# Fitting a minibinder to a protein-tyrosine-phosphatase

The surface that this binder covered on its target, a protein-tyrosine-phosphatase from a Planctomycetota bacterium, was a cluster of loops beside a helix, with hydrophobic, polar and charged side chains close together. This account rests on computed structures and binding effects, none of them measured.

Target sequence: MSGRKRIVFICSGNICRSPMAEAMLSASIEKQGLDLEASSAGTLGIEDHAADPDAIKAVGEEGIDLRNHRSRGVSRDILEDAFAVIVMAPVHEEDLGTRYPDTRDSIVRLWEYCPAGREAGEIEDPLGRGSDEFRRIRDVIRDALDHWLPNIGSS

Starting sequence of the 94-residue minibinder: SEEEKYKKLVEKGKEFLEVIKKLKENSKEKAKELKEELKKIVEEDEDFSKYFKVDFYVLDPENFPKKWKQHIKELEREKKYFLKELEEELEELQ

The binder met the target with a loop and its fourth helix. Each variant was made from the current lead, the best design up to that point, and compared with it.

## 1. V58P/F64A/E74Y/R77Y

In the binder's loop, V58 touched target L44, and F64 lay against target E94 and D95. On helix 4, E74 bonded with target S12 and R17, and R77 with target D125 and the L127 backbone. The variant ranked far lower. It had no reliable pose; lost salt bridges or weaker loop packing may have contributed.

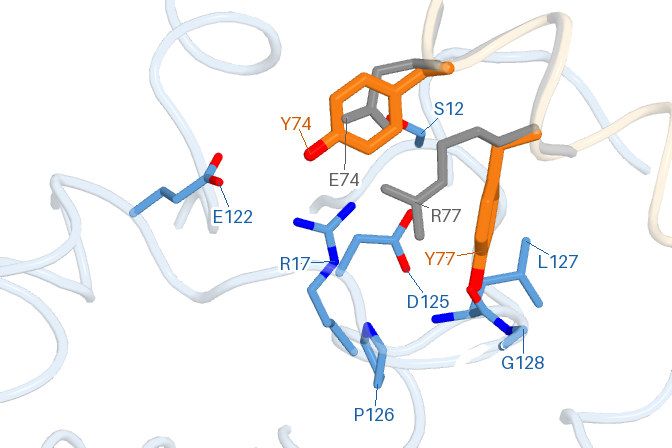
E74Y/R77Y overlaid on the earlier pose near target S12, R17 and D125, with old side chains gray, new ones orange and target residues blue. Each close-up shows one of several predicted models, with close polar atoms joined by dashes; the description keeps to bonds found in a majority of the models.

## 2. Y57S/N63S/E74N/E85H

Loop residue Y57 rested on target T98 and R99, while N63 grazed T98. E74 paired with target R17, and E85, further along helix 4, hydrogen-bonded to target H49. The predicted effect was strongly negative. The binder could not be placed confidently, perhaps because an aromatic contact and a salt bridge were removed together.

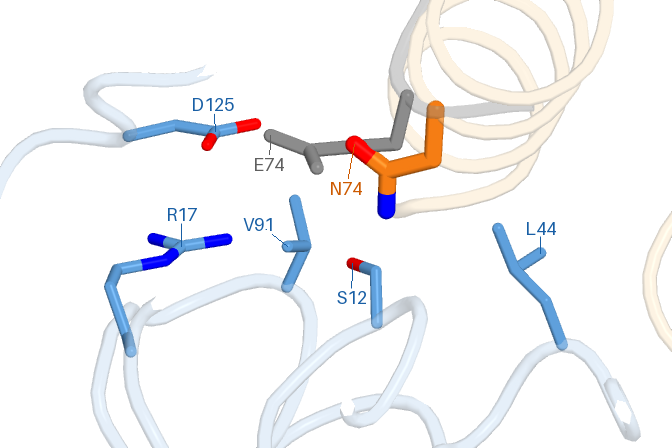
E74N overlaid on the earlier pose near target S12, R17 and V91.

## 3. D55R/F64Q/K66R/K67R

Within the loop, D55 formed a salt bridge with target R99, F64 touched target E94 and D95, and K66 and K67 made backbone hydrogen bonds to E94. The variant was predicted to bind much worse. No dependable pose emerged. An arginine facing target R99 could have been repelled, although that edit was not isolated.

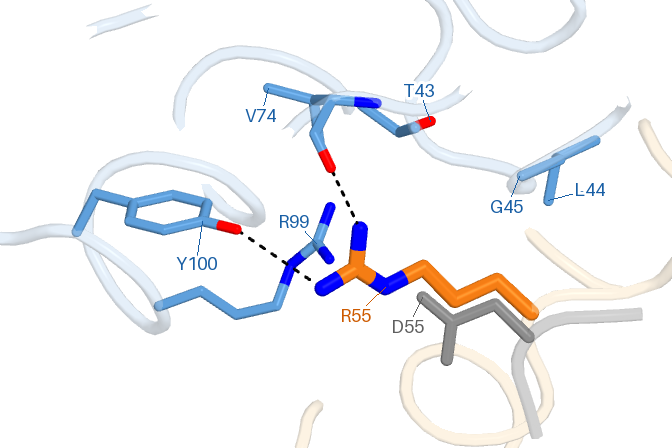
D55R beside target L44 and R99.

## 4. G13A/K66L/E78F/Y81F

Binder G13, in helix 1, had no steady target contact, while the K66 backbone bonded to target E94. On helix 4, E78 touched target L44 near the like-charged D125. Y81 lay against target I15, H49, D52 and L127, hydrogen-bonding to D52. These edits were predicted to improve binding, and the variant became the current lead.

F78 nestled among target S12, G13, I15, L44, I46 and L127. F81 kept only target H49 and L127, L66 retained the backbone bond, and A13 still had no partner. Binder N63 gained a backbone bond to target T98. Exchanging an acid for a ring in a largely hydrophobic patch seemed the likeliest benefit, but no edit could be credited individually.

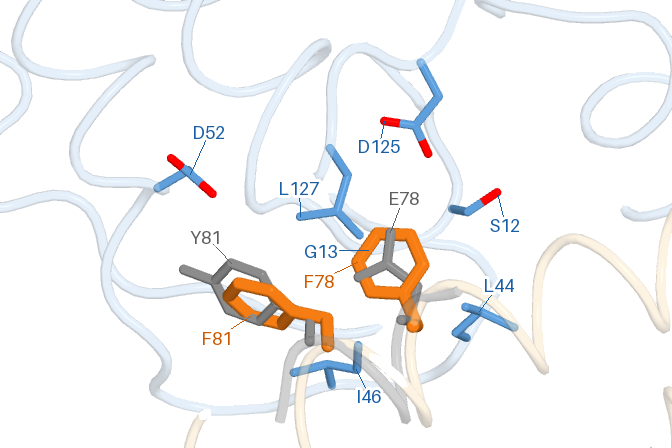
E78F/Y81F among target L44, I46, D52 and L127.

## 5. D55S/N63S/L75K/F78K

D55 and N63 bonded to target R99 and T98, respectively. On helix 4, L75 touched target L44 and F78 occupied the hydrophobic patch. This combination ranked far lower. Its pose was uncertain, plausibly because charged lysines are costly to bury against nonpolar side chains.

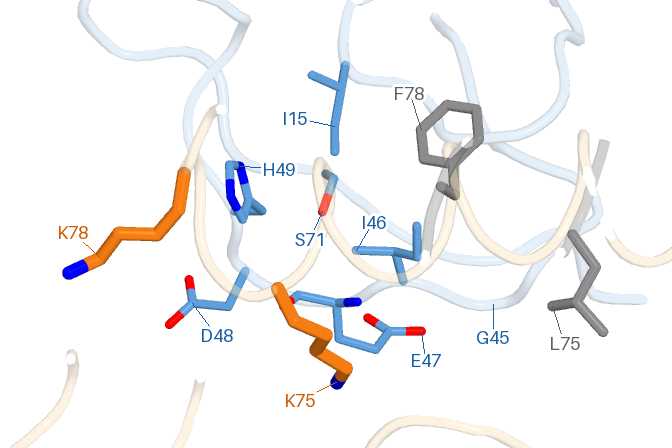
L75K/F78K overlaid on the earlier pose near target I15, I46 and H49.

## 6. L66Y/L75M/E85H

The L66 backbone bonded to target E94, L75 met target L44, and E85 hydrogen-bonded to target H49. The edits were predicted to impair binding. Y66 added packing against E94, but M75 only brushed L44, H85 had no steady contact, and N63 lost its bond to target T98. Those losses probably outweighed the gain.

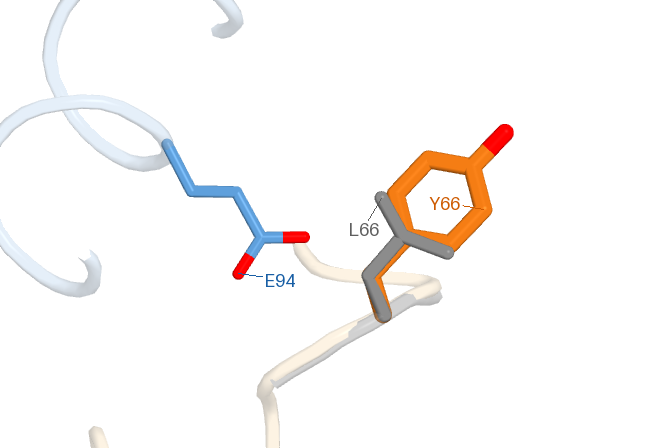
L66Y beside target E94.

## 7. E74D

E74 hydrogen-bonded to target S12 and formed a salt bridge with target R17, close to the acidic target D125. Predicted binding was essentially unchanged, and the current lead stayed. The shorter D74 kept the S12 bond, while binder H71 gained one to the target V91 backbone. Losing both attraction to R17 and repulsion from D125 may have balanced out.

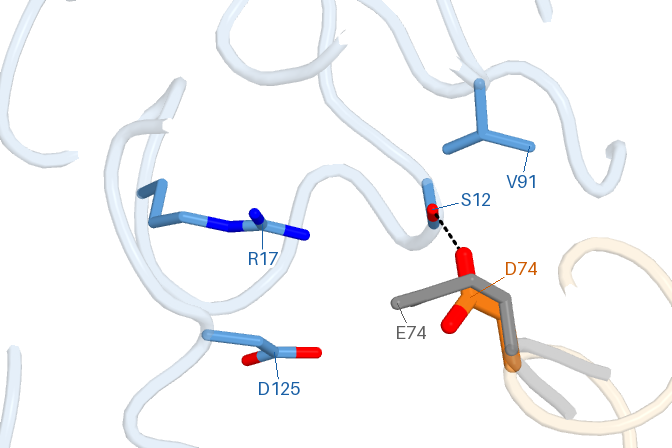
E74D near target S12, R17 and D125.

## 8. D55Y/H71F/F78M/F82W

D55 paired with target R99, while H71, on helix 4, touched target V91 and D95 and hydrogen-bonded to E94. F78 sat in the hydrophobic patch, and F82 covered target I15, I46 and H49. The predicted effect was large and negative. Without a trustworthy pose, lost polar bonds and poorly fitting hydrophobic replacements were both possible causes.

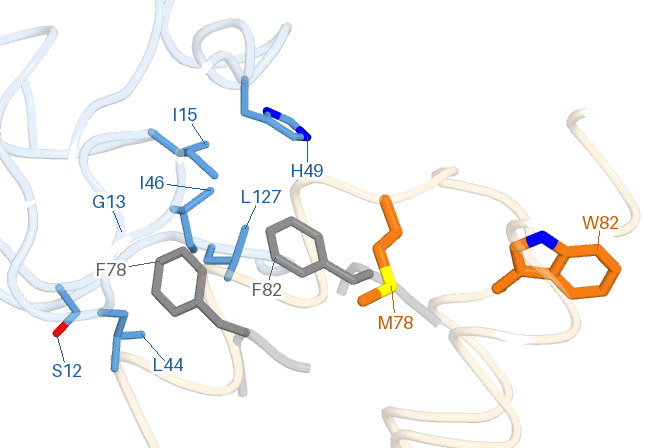
F78M/F82W overlaid on the earlier pose near target I15, I46 and H49.

## 9. K67V

Loop residue K67 lay against target P90, V91 and E94, with a backbone bond to E94. The variant ranked higher and became the current lead.

V67 touched target V91 and E94 without that bond. Nearby, V58 gained contact with target L44, and F64 with target T98 and R99, while the D55 salt bridge, the N63 bond and Y57's contact with R99 disappeared. The compact valine may have let the loop settle into better packing at the expense of polar bonds.

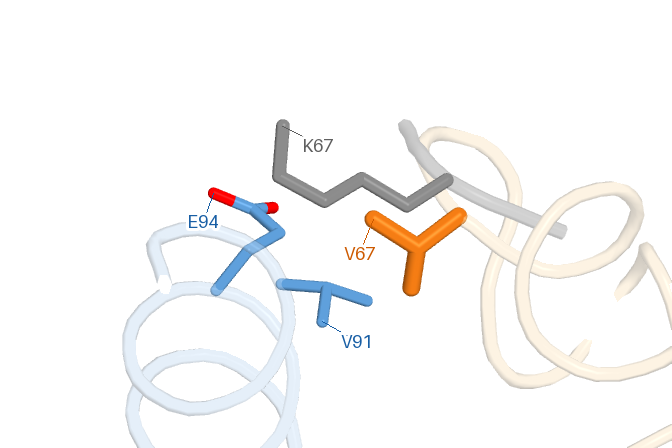
K67V near target V91 and E94, with the old binder overlaid on the new pose.

## 10. F64N/H71F/L75M/R77N

F64 rested on target D95, T98 and R99. H71 now touched target L44 and hydrogen-bonded to D95, L75 grazed L44, and R77 bonded with target D125 and the L127 backbone. The edits were predicted to impair binding severely.

The pose shifted, bringing binder F52 and K53 against the target loop around I46. N64 hydrogen-bonded to T98, and F71 and M75 met L44, but N77 had no steady partner and F78 lost target G13 and L44. The replaced residues may together have held the binder in register.

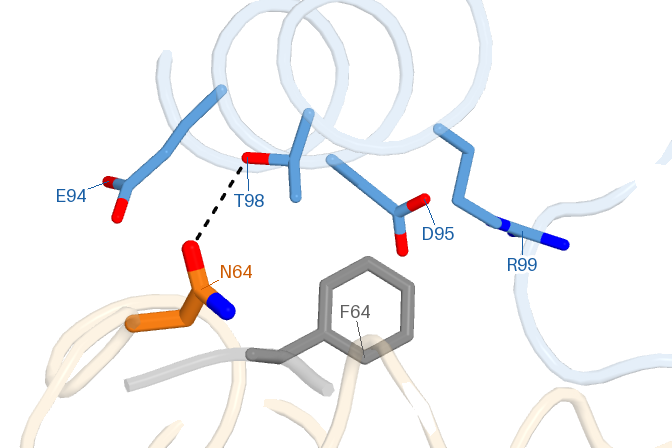
F64N near target D95, T98 and R99.

## 11. L66V/H71F/F78N/F82N

L66 touched target E94, H71 bonded to target D95, and F78 and F82 shared target I15 and I46. The variant was predicted to bind far worse. No convincing pose was found; small, polar asparagines were probably poor substitutes for the rings covering the hydrophobic patch.

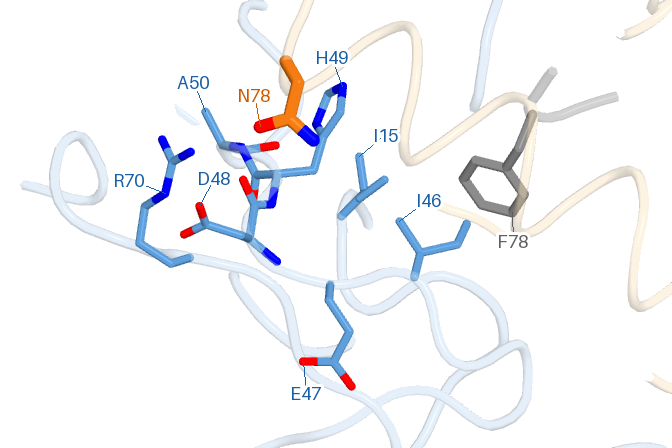
F78N overlaid on the earlier pose near target I15, I46 and H49.

## 12. E74D

In the current lead, now carrying V67, E74 only hydrogen-bonded to target S12. The variant ranked about the same and was not kept. D74 made the same bond, suggesting that either acid could reach the serine.

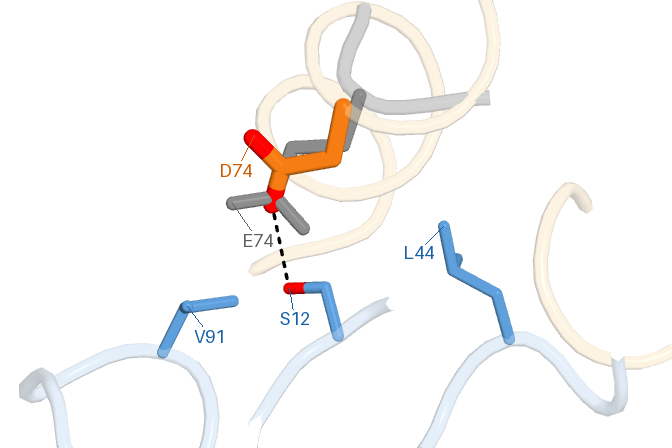
E74D near target S12, L44 and V91.

## 13. E3I/I72V/E74D

Neither E3 in helix 1 nor I72 in helix 4 contacted the target steadily, while E74 bonded to target S12. The predicted effect was positive, making this the current lead. D74 kept the bond, and I3 and V72 gained no partners, so the contacts did not explain the result. Since E74D alone had been neutral, the other edits or the combination presumably mattered.

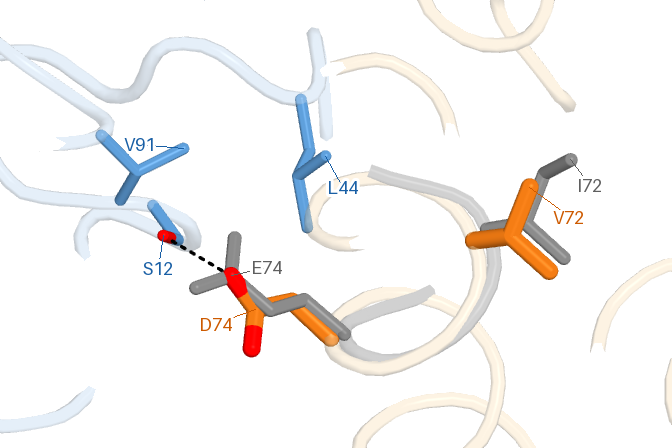
I72V/E74D with target S12, L44 and V91.

## 14. V58Q

In the loop, V58 made a nonpolar contact with target L44. The edit was predicted to impair binding greatly. Q58 still touched L44 and added hydrogen bonds to target D95 and the T43 backbone. D55 regained its salt bridge with target R99, but H71 lost contact with L44. The new bonds may not have repaid the cost of burying an amide and disturbing nearby packing.

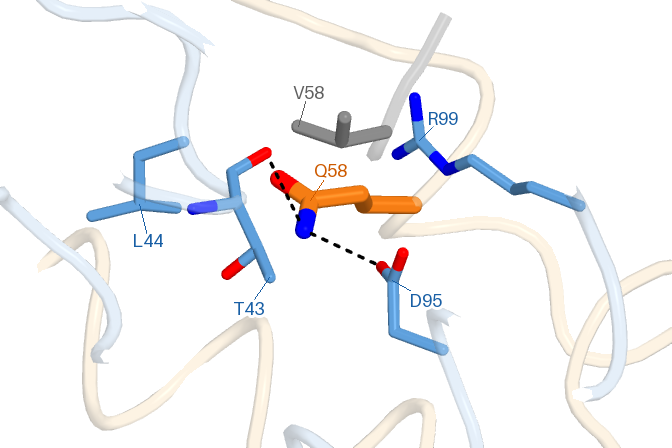
V58Q among target T43, L44, D95 and R99.

## 15. D55W/L66N/V67M/D74L

D55 skimmed target L44 and G45, L66 touched target E94, V67 met target V91 and E94, and D74 bonded to target S12. The variant ranked far lower. Its placement was unresolved. Leucine could not have kept the serine bond, and the larger loop residues may have crowded the interface.

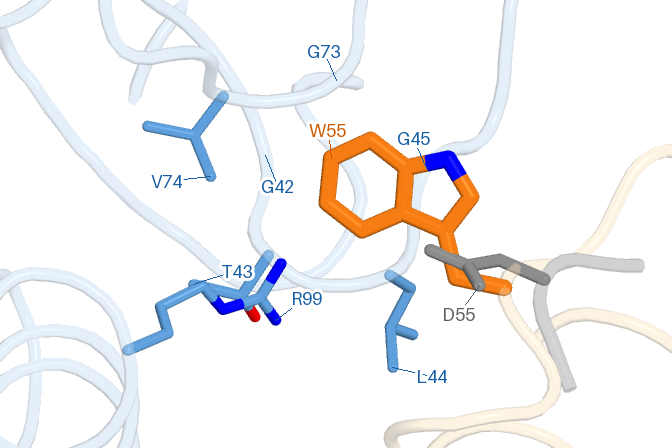
D55W near target L44, G45 and R99.

## What the predictions favored

The best design was variant 13, carrying E3I/G13A/K66L/K67V/I72V/E74D/E78F/Y81F. It had a confidently modelled interface and was predicted to bind far better than the start.

Final sequence: SEIEKYKKLVEKAKEFLEVIKKLKENSKEKAKELKEELKKIVEEDEDFSKYFKVDFYVLDPENFPLVWKQHVKDLERFKKFFLKELEEELEELQ

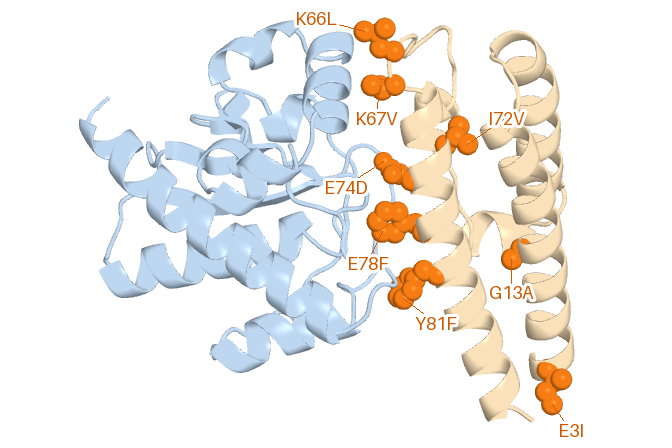
The final complex, with the target pale blue, the binder pale orange and side chains that differ from the start as orange spheres.

The predictions favored phenylalanines at binder positions 78, 81 and 82, together covering target I15, L44, I46 and L127. Polar partners bordered this patch: either acid at binder position 74 for target S12, H71 for target D95, R77 for target D125 and E85 for target H49. In the loop, they favored valine at 58 against target L44, valine at 67 against target V91 and E94, and F64 across target D95, T98 and R99. Only positions 58, 67 and 74 were edited alone, so the other preferences were less certain.

The predictions argued against glutamine at 58, despite its extra hydrogen bonds, and against combinations that put charged or polar side chains on the hydrophobic patch or removed the polar partners around it.